The target was biphenyl-2,3-diol 1,2-dioxygenase 2 from bacteria.

Target sequence: MRKGLSFSHVGFYVCDIQRMARFYTELLEFTITDSGKLTGPSGDLELIFLSRDPQEHHQIVLATGRPDTSGFNVINQISLRADSLATLKGLYARLTDAGATDIHPITHGNAVSIYARDPEGNRLELFIDTPWYVSQPMRVPVDFSQPDDVLMAAVEAHARQLPGFEPRATWQARMAERMGMQ

Starting minibinder sequence: VNDDLENEILTPERRRIYEAVLRTFERFLRDAEAELRDGPPEDRAMVREEIKHIKKFIRVLRRVLARN

A model of the two together, with the target as the first chain:
Amino acid sequence: MRKGLSFSHVGFYVCDIQRMARFYTELLEFTITDSGKLTGPSGDLELIFLSRDPQEHHQIVLATGRPDTSGFNVINQISLRADSLATLKGLYARLTDAGATDIHPITHGNAVSIYARDPEGNRLELFIDTPWYVSQPMRVPVDFSQPDDVLMAAVEAHARQLPGFEPRATWQARMAERMGMQ
Amino acid sequence: VNDDLENEILTPERRRIYEAVLRTFERFLRDAEAELRDGPPEDRAMVREEIKHIKKFIRVLRRVLARN
């Protein structure tokens, strides 16, 4: 383990905290670990704490106070790792059934991903790692209607002809050296 | 990159998979070209880069299939 900091969680303001909590609990299967109100100079701030890991009290914190959903999002995306392609395909189907549109699966070579919007338009990436690395940035579409072996063969074959292609473990070892973790 | 893909010797099953992948990417190319024409202007640079990658992969797949 690298000494020092590690990433822990993100918190953000929402307009409709109940609708946002339902999205994260019902579609992304987070658990509400705590909730409550803080009283401040501008009135009550309601908080909902969400996690999928019992060792983390929260991974996401929702806070009331977002004025509206128009305008520019300073945070481009929040990314969540799925444990398998089957889980990712299941999430794709669930989001589509819930009325989400334009959720196109893609690959970065080192990941297979879907991009979606939460109910207030914040961009989410849900993804799996692949066994490969290729030079970033890069993205092309994938076809989730194909069997898993055909899909992954396409991802592999495409990655093999890209700049910087190598096994992910080889890239990770080189990066550990650059980070002083030898 | 050394293109190990172009040198692959294909089993009949692998050939059928790559033929399916080629058809999928030919459809992706048509969809991406339509998106460049009709889609949001802010996406155009990203879509152009996507088309470039799709076209390259189609050419590589065609060569591999032709050699097997």
């Amino acid at each position: 383990m690298r000494k020092g900091l590690s990433f822990s969680h993100v918190g953000f303001y929402v307009c409709d905290i109940q609708r946002m909590a339902r999205f994260y609990t019902e579609l992304l299967e987070f658990t509400i670990t705590d909730s409550g109100k803080l009283t401040g100079p501008s009135g009550d701030l309601e908080l909902i704490f969400l996690s999928r890991d019992p060792q983390e009290h929260h991974q996401i914190v929702l806070a009331t106070g977002r004025p509206d959903t128009s305008g520019f999002n300073v945070i481009n995306q929040i990314s969540l790792r799925a444990d398998s392609l089957a889980t990712l395909k299941g999430l794709y189907a669930r989001l589509t059934d819930a009325g989400a549109t334009d959720i196109h699966p893609i690959t970065h070579g080192n990941a297979v991903s879907i991009y979606a919007r939460d109910p207030e338009g914040n961009r989410l990436e849900l993804f799996i790692d692949t066994p490969w690395y290729v030079s970033q940035p890069m993205r092309v579409p994938v076809d989730f209607s194909q069997p898993d072996d055909v899909l992954m063969a396409a991802v592999e074959a495409h990655a093999r002809q890209l700049p910087g292609f190598e096994p992910r473990a080889t890239w990770q070892a080189r990066m550990a050296e650059r980070m002083g973790m030898q | 990159v050394n293109d190990d893909l172009e040198n692959e010797i294909l089993t009949p099953e692998r050939r059928r998979i790559y033929e399916a992948v080629l058809r999928t990417f030919e459809r992706f190319l048509r969809d991406a070209e339509a998106e460049l024409r009709d889609g949001p202007p802010e996406d155009r640079a990203m879509v152009r880069e996507e088309i470039k990658h799709i076209k390259k992969f189609i050419r590589v797949l065609r060569r591999v299939l032709a050699r097997n």

All structures and effects on binding were computed, not measured, and reflect a prediction model's assessment of the interface.

The starting design served as the first template, the best design so far, against which mutations were judged. Step 1 combined Leu5Asn and Tyr18Leu. Leu5, in the binder's N-terminal loop, lay against target Ala157, Arg160 and Gln161, while Tyr18 in helix 1 also touched Ala157. The pair was predicted to be strongly deleterious. The variant could not be placed reliably on the target, perhaps because both mutations disturbed the nonpolar cover over Ala157.

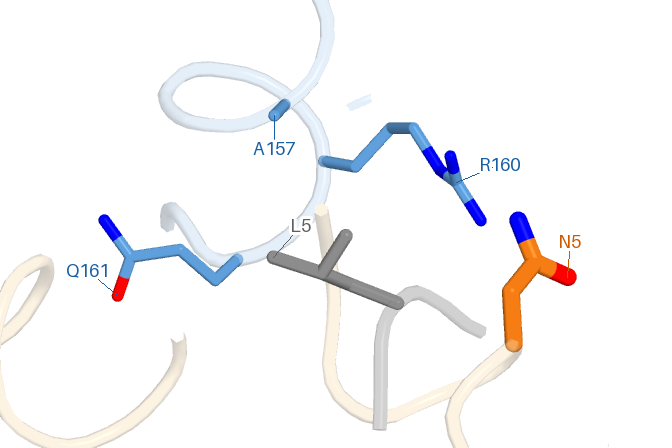
Leu5Asn overlaid on the template's pose, with the old side chain in gray, the new one in orange, and target Ala157, Arg160 and Gln161 in blue. These views use one predicted model apiece and draw its polar contacts as dashes; the description keeps to bonds found in a majority of the models.

Step 2 made Arg27Gly in helix 1, where the arginine formed a salt bridge with target Asp143. The modelled interaction got weaker. Gly27 made no steady contact, suggesting that the charge pair was useful, although glycine may also have loosened the helix.

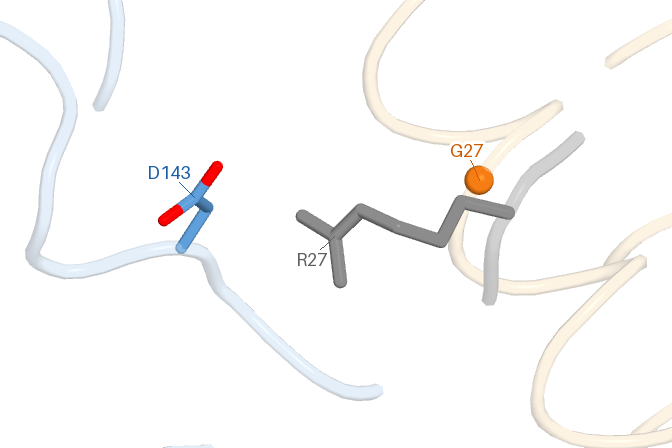
Arg27Gly beside target Asp143.

In step 3, Ile17Glu replaced a helix 1 residue that rested on target Val150, and Lys56Ser replaced a helix 2 residue hydrogen-bonded to the backbone of target Gln161. The variant ranked far lower. No dependable binding mode emerged. A carboxylate would plausibly be unwelcome beside the target's nonpolar Val150 and acidic Asp149, but the two mutations were not separated.

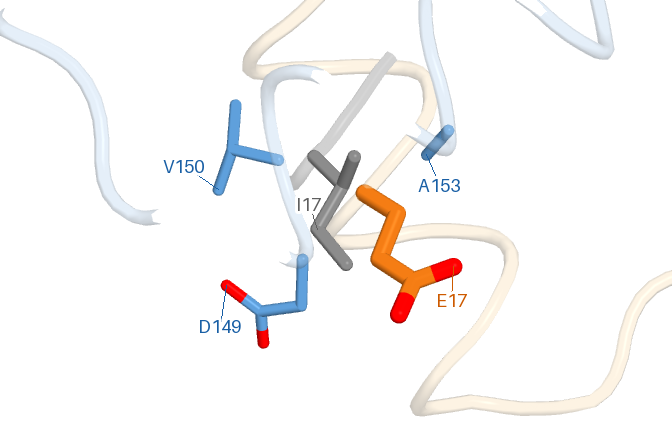
Ile17Glu with target Asp149, Val150 and Ala153.

Step 4 paired Ile17Ala with Glu50Lys, changing the contact with target Val150 and a helix 2 contact with target Pro141. Together they were predicted to weaken binding greatly. The binder's placement became uncertain. Alanine may have been too short to cover Val150, and the charge reversal may have added a cost of its own.

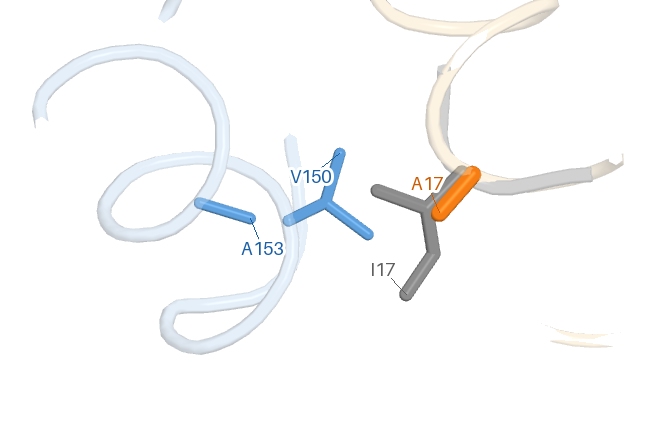
Ile17Ala overlaid on the template's pose, near target Val150 and Ala153.

Step 5 introduced Asp4Ser and Ala20Arg. Loop residue Asp4 had a backbone hydrogen bond with target Arg160, whereas Ala20 in helix 1 had no steady partner. The modelled interaction got stronger, and this variant became the template. Ser4 only grazed Arg160, but Arg20 hydrogen-bonded to target Gln146 and lay against Pro147 and Val150. Arginine's long aliphatic stem and polar tip probably suited this mixed surface, though its contribution was not isolated.

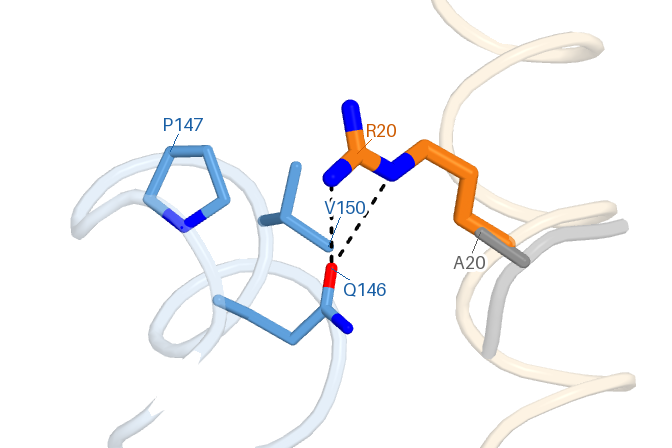
Ala20Arg with target Gln146, Pro147 and Val150.

Leu5Ile and Phe57Leu made up step 6. Leu5 touched target Ala157, Arg160 and Gln161, and Phe57 in helix 2 sat against Ala157, His158 and Gln161 of the same target helix. The design ranked far below the template. Leu57 kept those neighbours, but Ile5 no longer reached Gln161. Despite some new contacts elsewhere, binder Glu8 lost its salt bridge to Arg160, and binder Tyr18 left Ala157. Even these conservative changes of shape seemed to unsettle the surrounding fit.

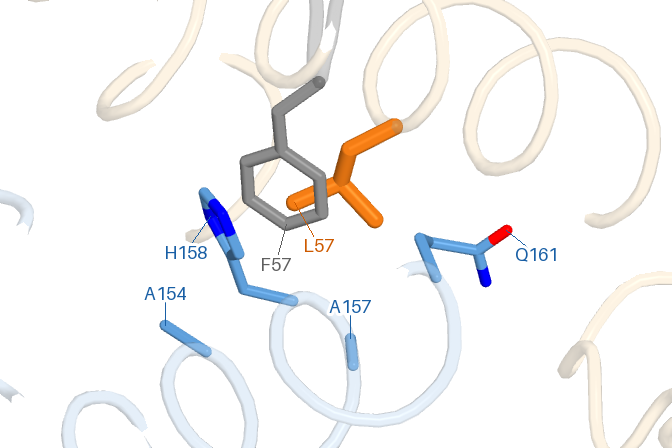
Phe57Leu with target Ala154, Ala157, His158 and Gln161.

Step 7 tested His53Tyr in helix 2, where histidine scarcely reached target Val140. The mutation was predicted to be beneficial and was carried forward. Tyr53 nestled against target Met138, Val140 and Leu162, and binder Lys56 regained its hydrogen bond to the Gln161 backbone. The larger ring probably covered a hydrophobic patch that histidine had left exposed.

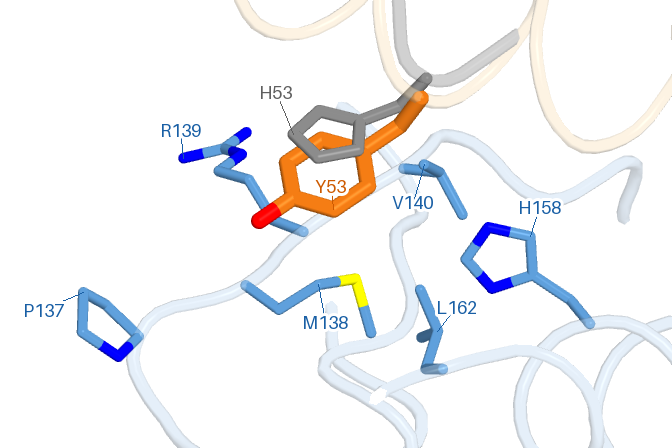
His53Tyr with target Pro137, Met138, Arg139, Val140, His158 and Leu162.

In step 8, Asp3His altered a loop residue that had a backbone hydrogen bond with target Arg160. It was predicted to be neutral, and the template kept Asp3. His3 made the same bond, as might be expected of a contact that depends little on the side chain.

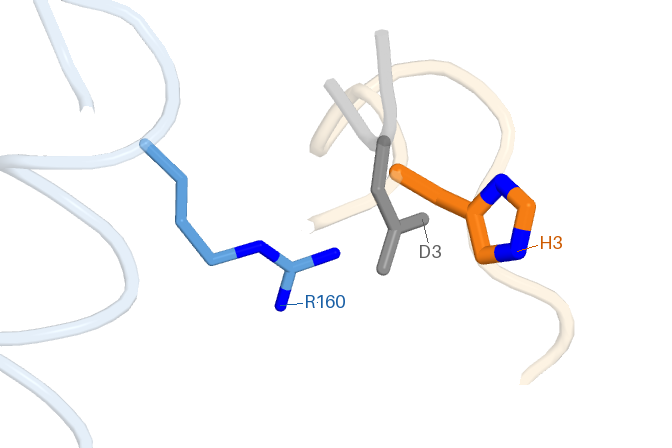
Asp3His beside target Arg160.

Step 9 changed two neighbours with Lys56Gly and Phe57Val. The lysine bonded to the backbone of target Gln161, and the phenylalanine lay on Ala157, His158 and Gln161. The modelled interaction got much weaker, with no reliable arrangement of the complex. Valine may have filled too little of the ring's space, and both new residues tend to favor helices less than those they replaced.

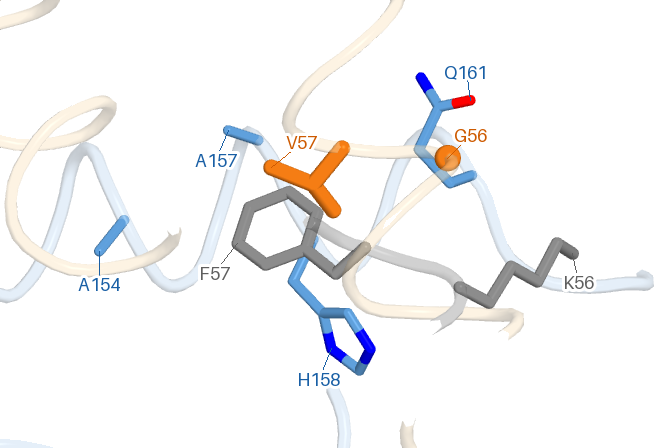
Phe57Val and Lys56Gly with target Ala154, Ala157, His158 and Gln161.

Step 10 joined Glu50Arg to Phe57Tyr. In this template Glu50 formed a salt bridge with target Arg139, while Phe57 occupied its site around target His158. A large weakening of binding was predicted. The new contacts could not be assigned with confidence. Repulsion from Arg139, a hydroxyl forced into a snug site, or both could have been responsible.

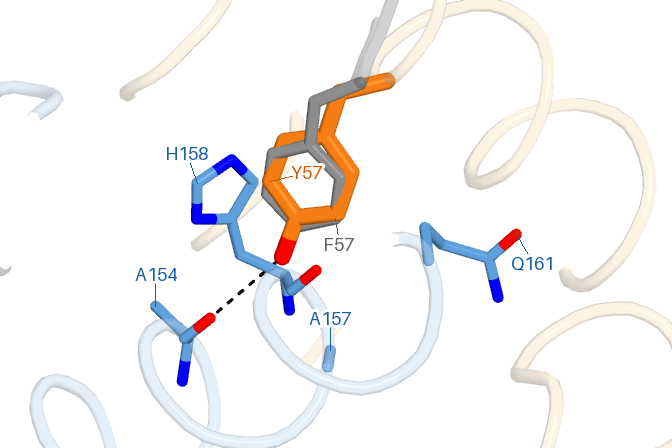
Phe57Tyr with target Ala154, Ala157, His158 and Gln161.

Step 11 combined Phe25Trp, at a helix 1 contact with target Val140, and Phe57Val, at the contact with target Ala157, His158 and Gln161. This variant ranked much lower and had no well-defined position on the target. Enlarging one aromatic residue apparently did not compensate for removing another, and tryptophan may itself have caused crowding.

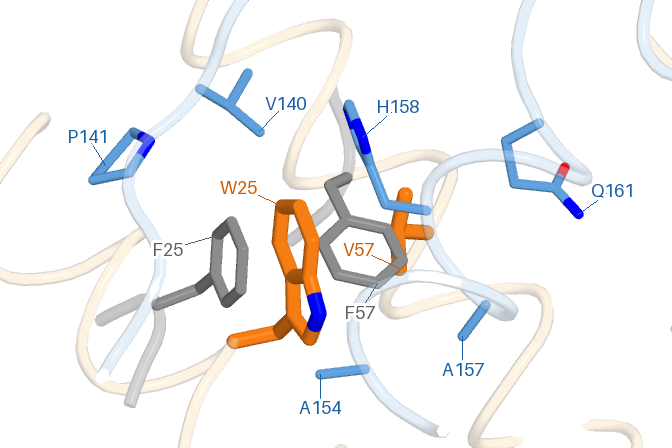
Phe57Val and Phe25Trp with target Val140, Pro141, Ala154, Ala157, His158 and Gln161.

In step 12, helix 1 received Thr24Ala and Phe28Tyr. Thr24 touched target Asp143, and Phe28 lay along the target loop at Pro141, Val142 and Asp143. The combination was predicted to be highly deleterious. Ala24 had no lasting contact, while Tyr28 retained the ring's partners and added a hydrogen bond to the Asp143 backbone. Lost packing or the cost of desolvating a hydroxyl may have mattered, but the contacts did not explain so large an effect.

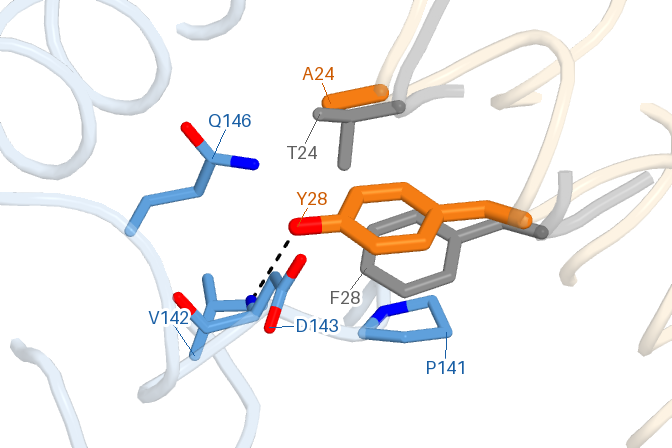
Phe28Tyr and Thr24Ala with target Pro141, Val142, Asp143 and Gln146.

Step 13 examined Phe57Tyr alone, adding a hydroxyl to the ring that faced target Ala157, His158 and Gln161. The modelled interaction became far weaker, and the binder could no longer be positioned reliably. This mutation was thus sufficient for a drop like that in step 10, leaving the effect of Glu50Arg unknown. The site probably lacked room or a bonding partner for the hydroxyl.

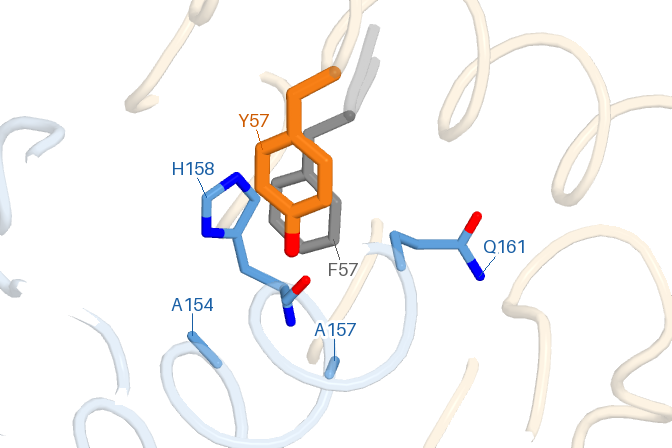
Phe57Tyr near target Ala154, Ala157, His158 and Gln161.

Step 14 combined Val1Asn and Lys56Pro. Val1, at the N-terminus, had no steady contact, and Lys56 was hydrogen-bonded to the backbone of target Gln161. The pair was predicted to strengthen binding, and both mutations entered the template. Asn1 remained unengaged, and Pro56 only brushed Gln161. Binder Tyr53 gained a backbone hydrogen bond with target His158, but binder Thr24 and Ile54 eased away from the target, and binder Glu13 approached the like charge of target Asp149. Proline usually disrupts helices, and these contacts offered no clear explanation, although a local adjustment of helix 2 may have seated Tyr53 better.

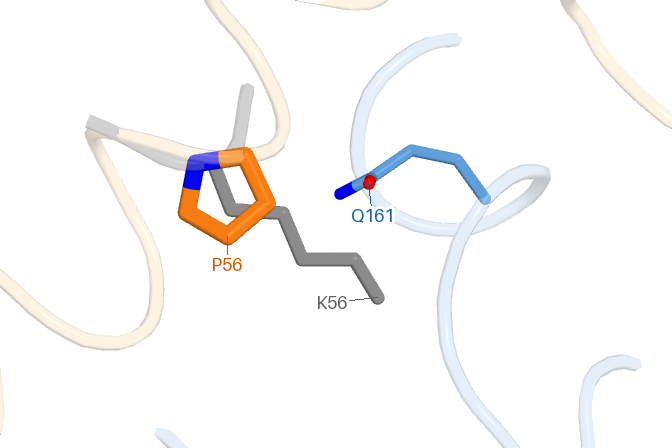
Lys56Pro beside target Gln161.

Step 15 placed Ile54Tyr and Phe57Leu in helix 2. Ile54 made only glancing contact with target Val140 and Pro141, while Phe57 still rested on Ala157, His158 and Gln161. The result ranked far lower. Tyr54 met His158, Leu57 kept the ring's partners, and helix 1 gained contacts. As in step 6, however, binder position 5 lost Gln161, and the salt bridge from Glu8 to target Arg160 disappeared. The shared Phe57Leu may have shifted how the binder sat.

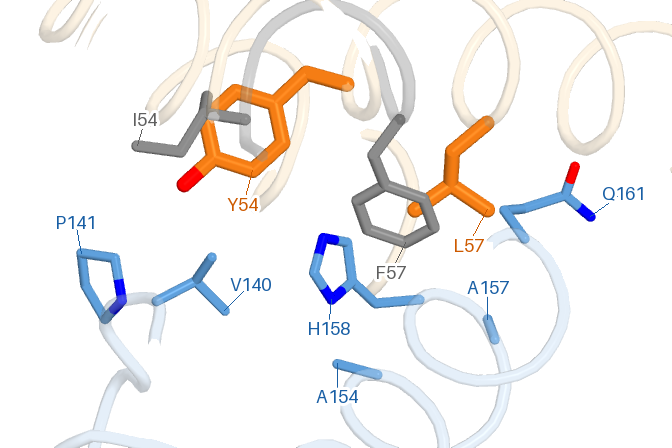
Phe57Leu and Ile54Tyr with target Val140, Pro141, Ala154, Ala157, His158 and Gln161.

In step 16, Thr24Leu accompanied Phe57Val. Thr24 lightly touched target Asp143 and Gln146, and Phe57 lay against the target helix around His158. These mutations were predicted to weaken binding sharply. Leu24 rested on Asp143 and Val57 kept the same neighbours, but contacts elsewhere were gained and lost just as in step 15. This repetition suggested that a smaller residue at position 57 could reach its partners only at the expense of the wider fit.

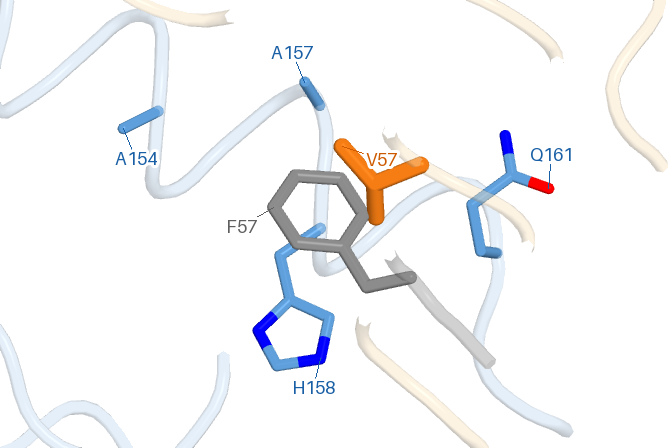
Phe57Val with target Ala154, Ala157, His158 and Gln161.

Step 17 introduced Arg20Tyr and Phe28Tyr. Arg20 engaged target Gln146, Pro147 and Val150, and Phe28 covered target Pro141 through Asp143. The modelled interaction got weaker. Tyr20 touched Gln146 and Val150 but lacked arginine's hydrogen bond and its contact with Pro147. Tyr28 again bonded to the Asp143 backbone, while binder Thr24 gained a bond to Gln146 and binder Glu50 left Pro141. The new hydrogen bonds apparently did not repay what was lost.

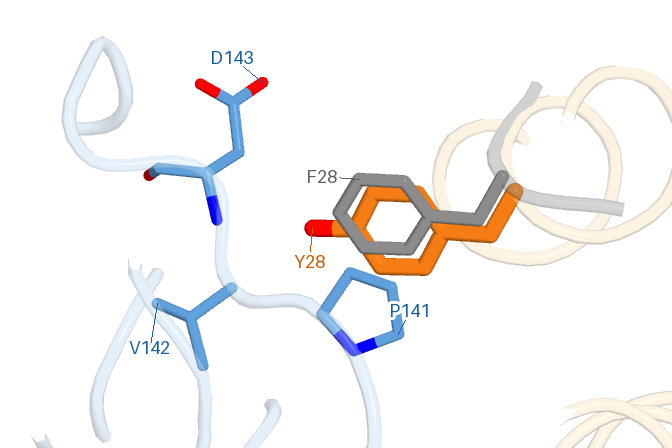
Phe28Tyr with target Pro141, Val142 and Asp143.

Step 18 paired Ile17Leu with Tyr53Leu. Ile17 touched target Val150. Tyr53 covered target Met138, Val140 and Leu162 and had hydrogen bonds with the Pro137 backbone and with His158. The pair was predicted to be deleterious and was not kept. Leu17 touched target Asp149 as well as Val150, while Leu53 lost Pro137 and Leu162 but retained the other partners. Leucine's shorter reach and lack of a hydroxyl were a likely cause, though Ile17Leu could have contributed.

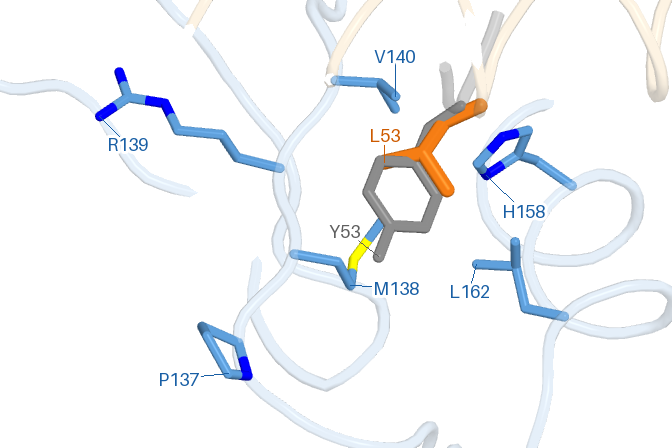
Tyr53Leu with target Pro137, Met138, Arg139, Val140, His158 and Leu162.

The best design overall was the template from step 14, carrying Val1Asn, Asp4Ser, Ala20Arg, His53Tyr and Lys56Pro. It ranked far higher than the starting design, and its interface was predicted with confidence.

Final sequence: NNDSLENEILTPERRRIYERVLRTFERFLRDAEAELRDGPPEDRAMVREEIKYIKPFIRVLRRVLARN

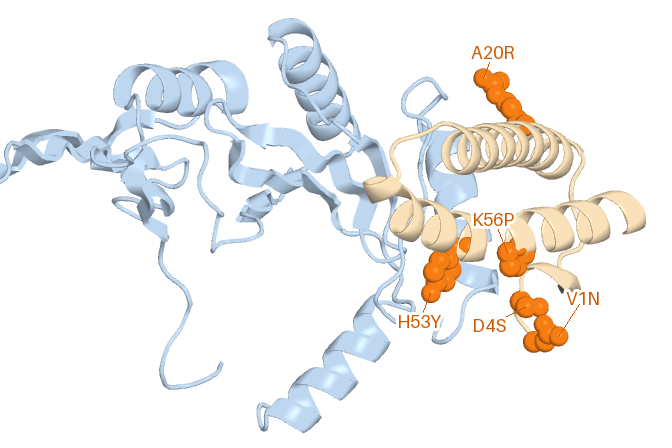
The final complex, with the target in pale blue, the binder in pale orange, and side chains that differ from the start as orange spheres.

The predictions favored a binder with an aromatic centre spanning the target's Pro137 to Asp143 loop and the neighbouring helix. The clearest preferences were phenylalanine at binder position 57, against target Ala157, His158 and Gln161, and tyrosine at 53, reaching target Met138, Val140 and Leu162 while bonding to the Pro137 backbone. Binder Leu5, Ile17, Tyr18, Phe25 and Phe28 supplied the surrounding nonpolar packing, although they were tested only in double mutants. At the polar edge, the favored design had arginine at 27 to pair with target Asp143, arginine at 20 to span target Gln146, Pro147 and Val150, and an intact salt bridge from Glu8 to target Arg160. Positions 1, 3, 4 and 56 each tolerated a substitution.

Above all, the predictions argued against replacing Phe57: tyrosine alone was strongly disfavored, as was every combination containing leucine or valine there. They also argued against removing Arg27 and, on the less direct evidence of paired mutations, against a small or acidic residue at 17, a positive charge at 50, or tyrosine at 28.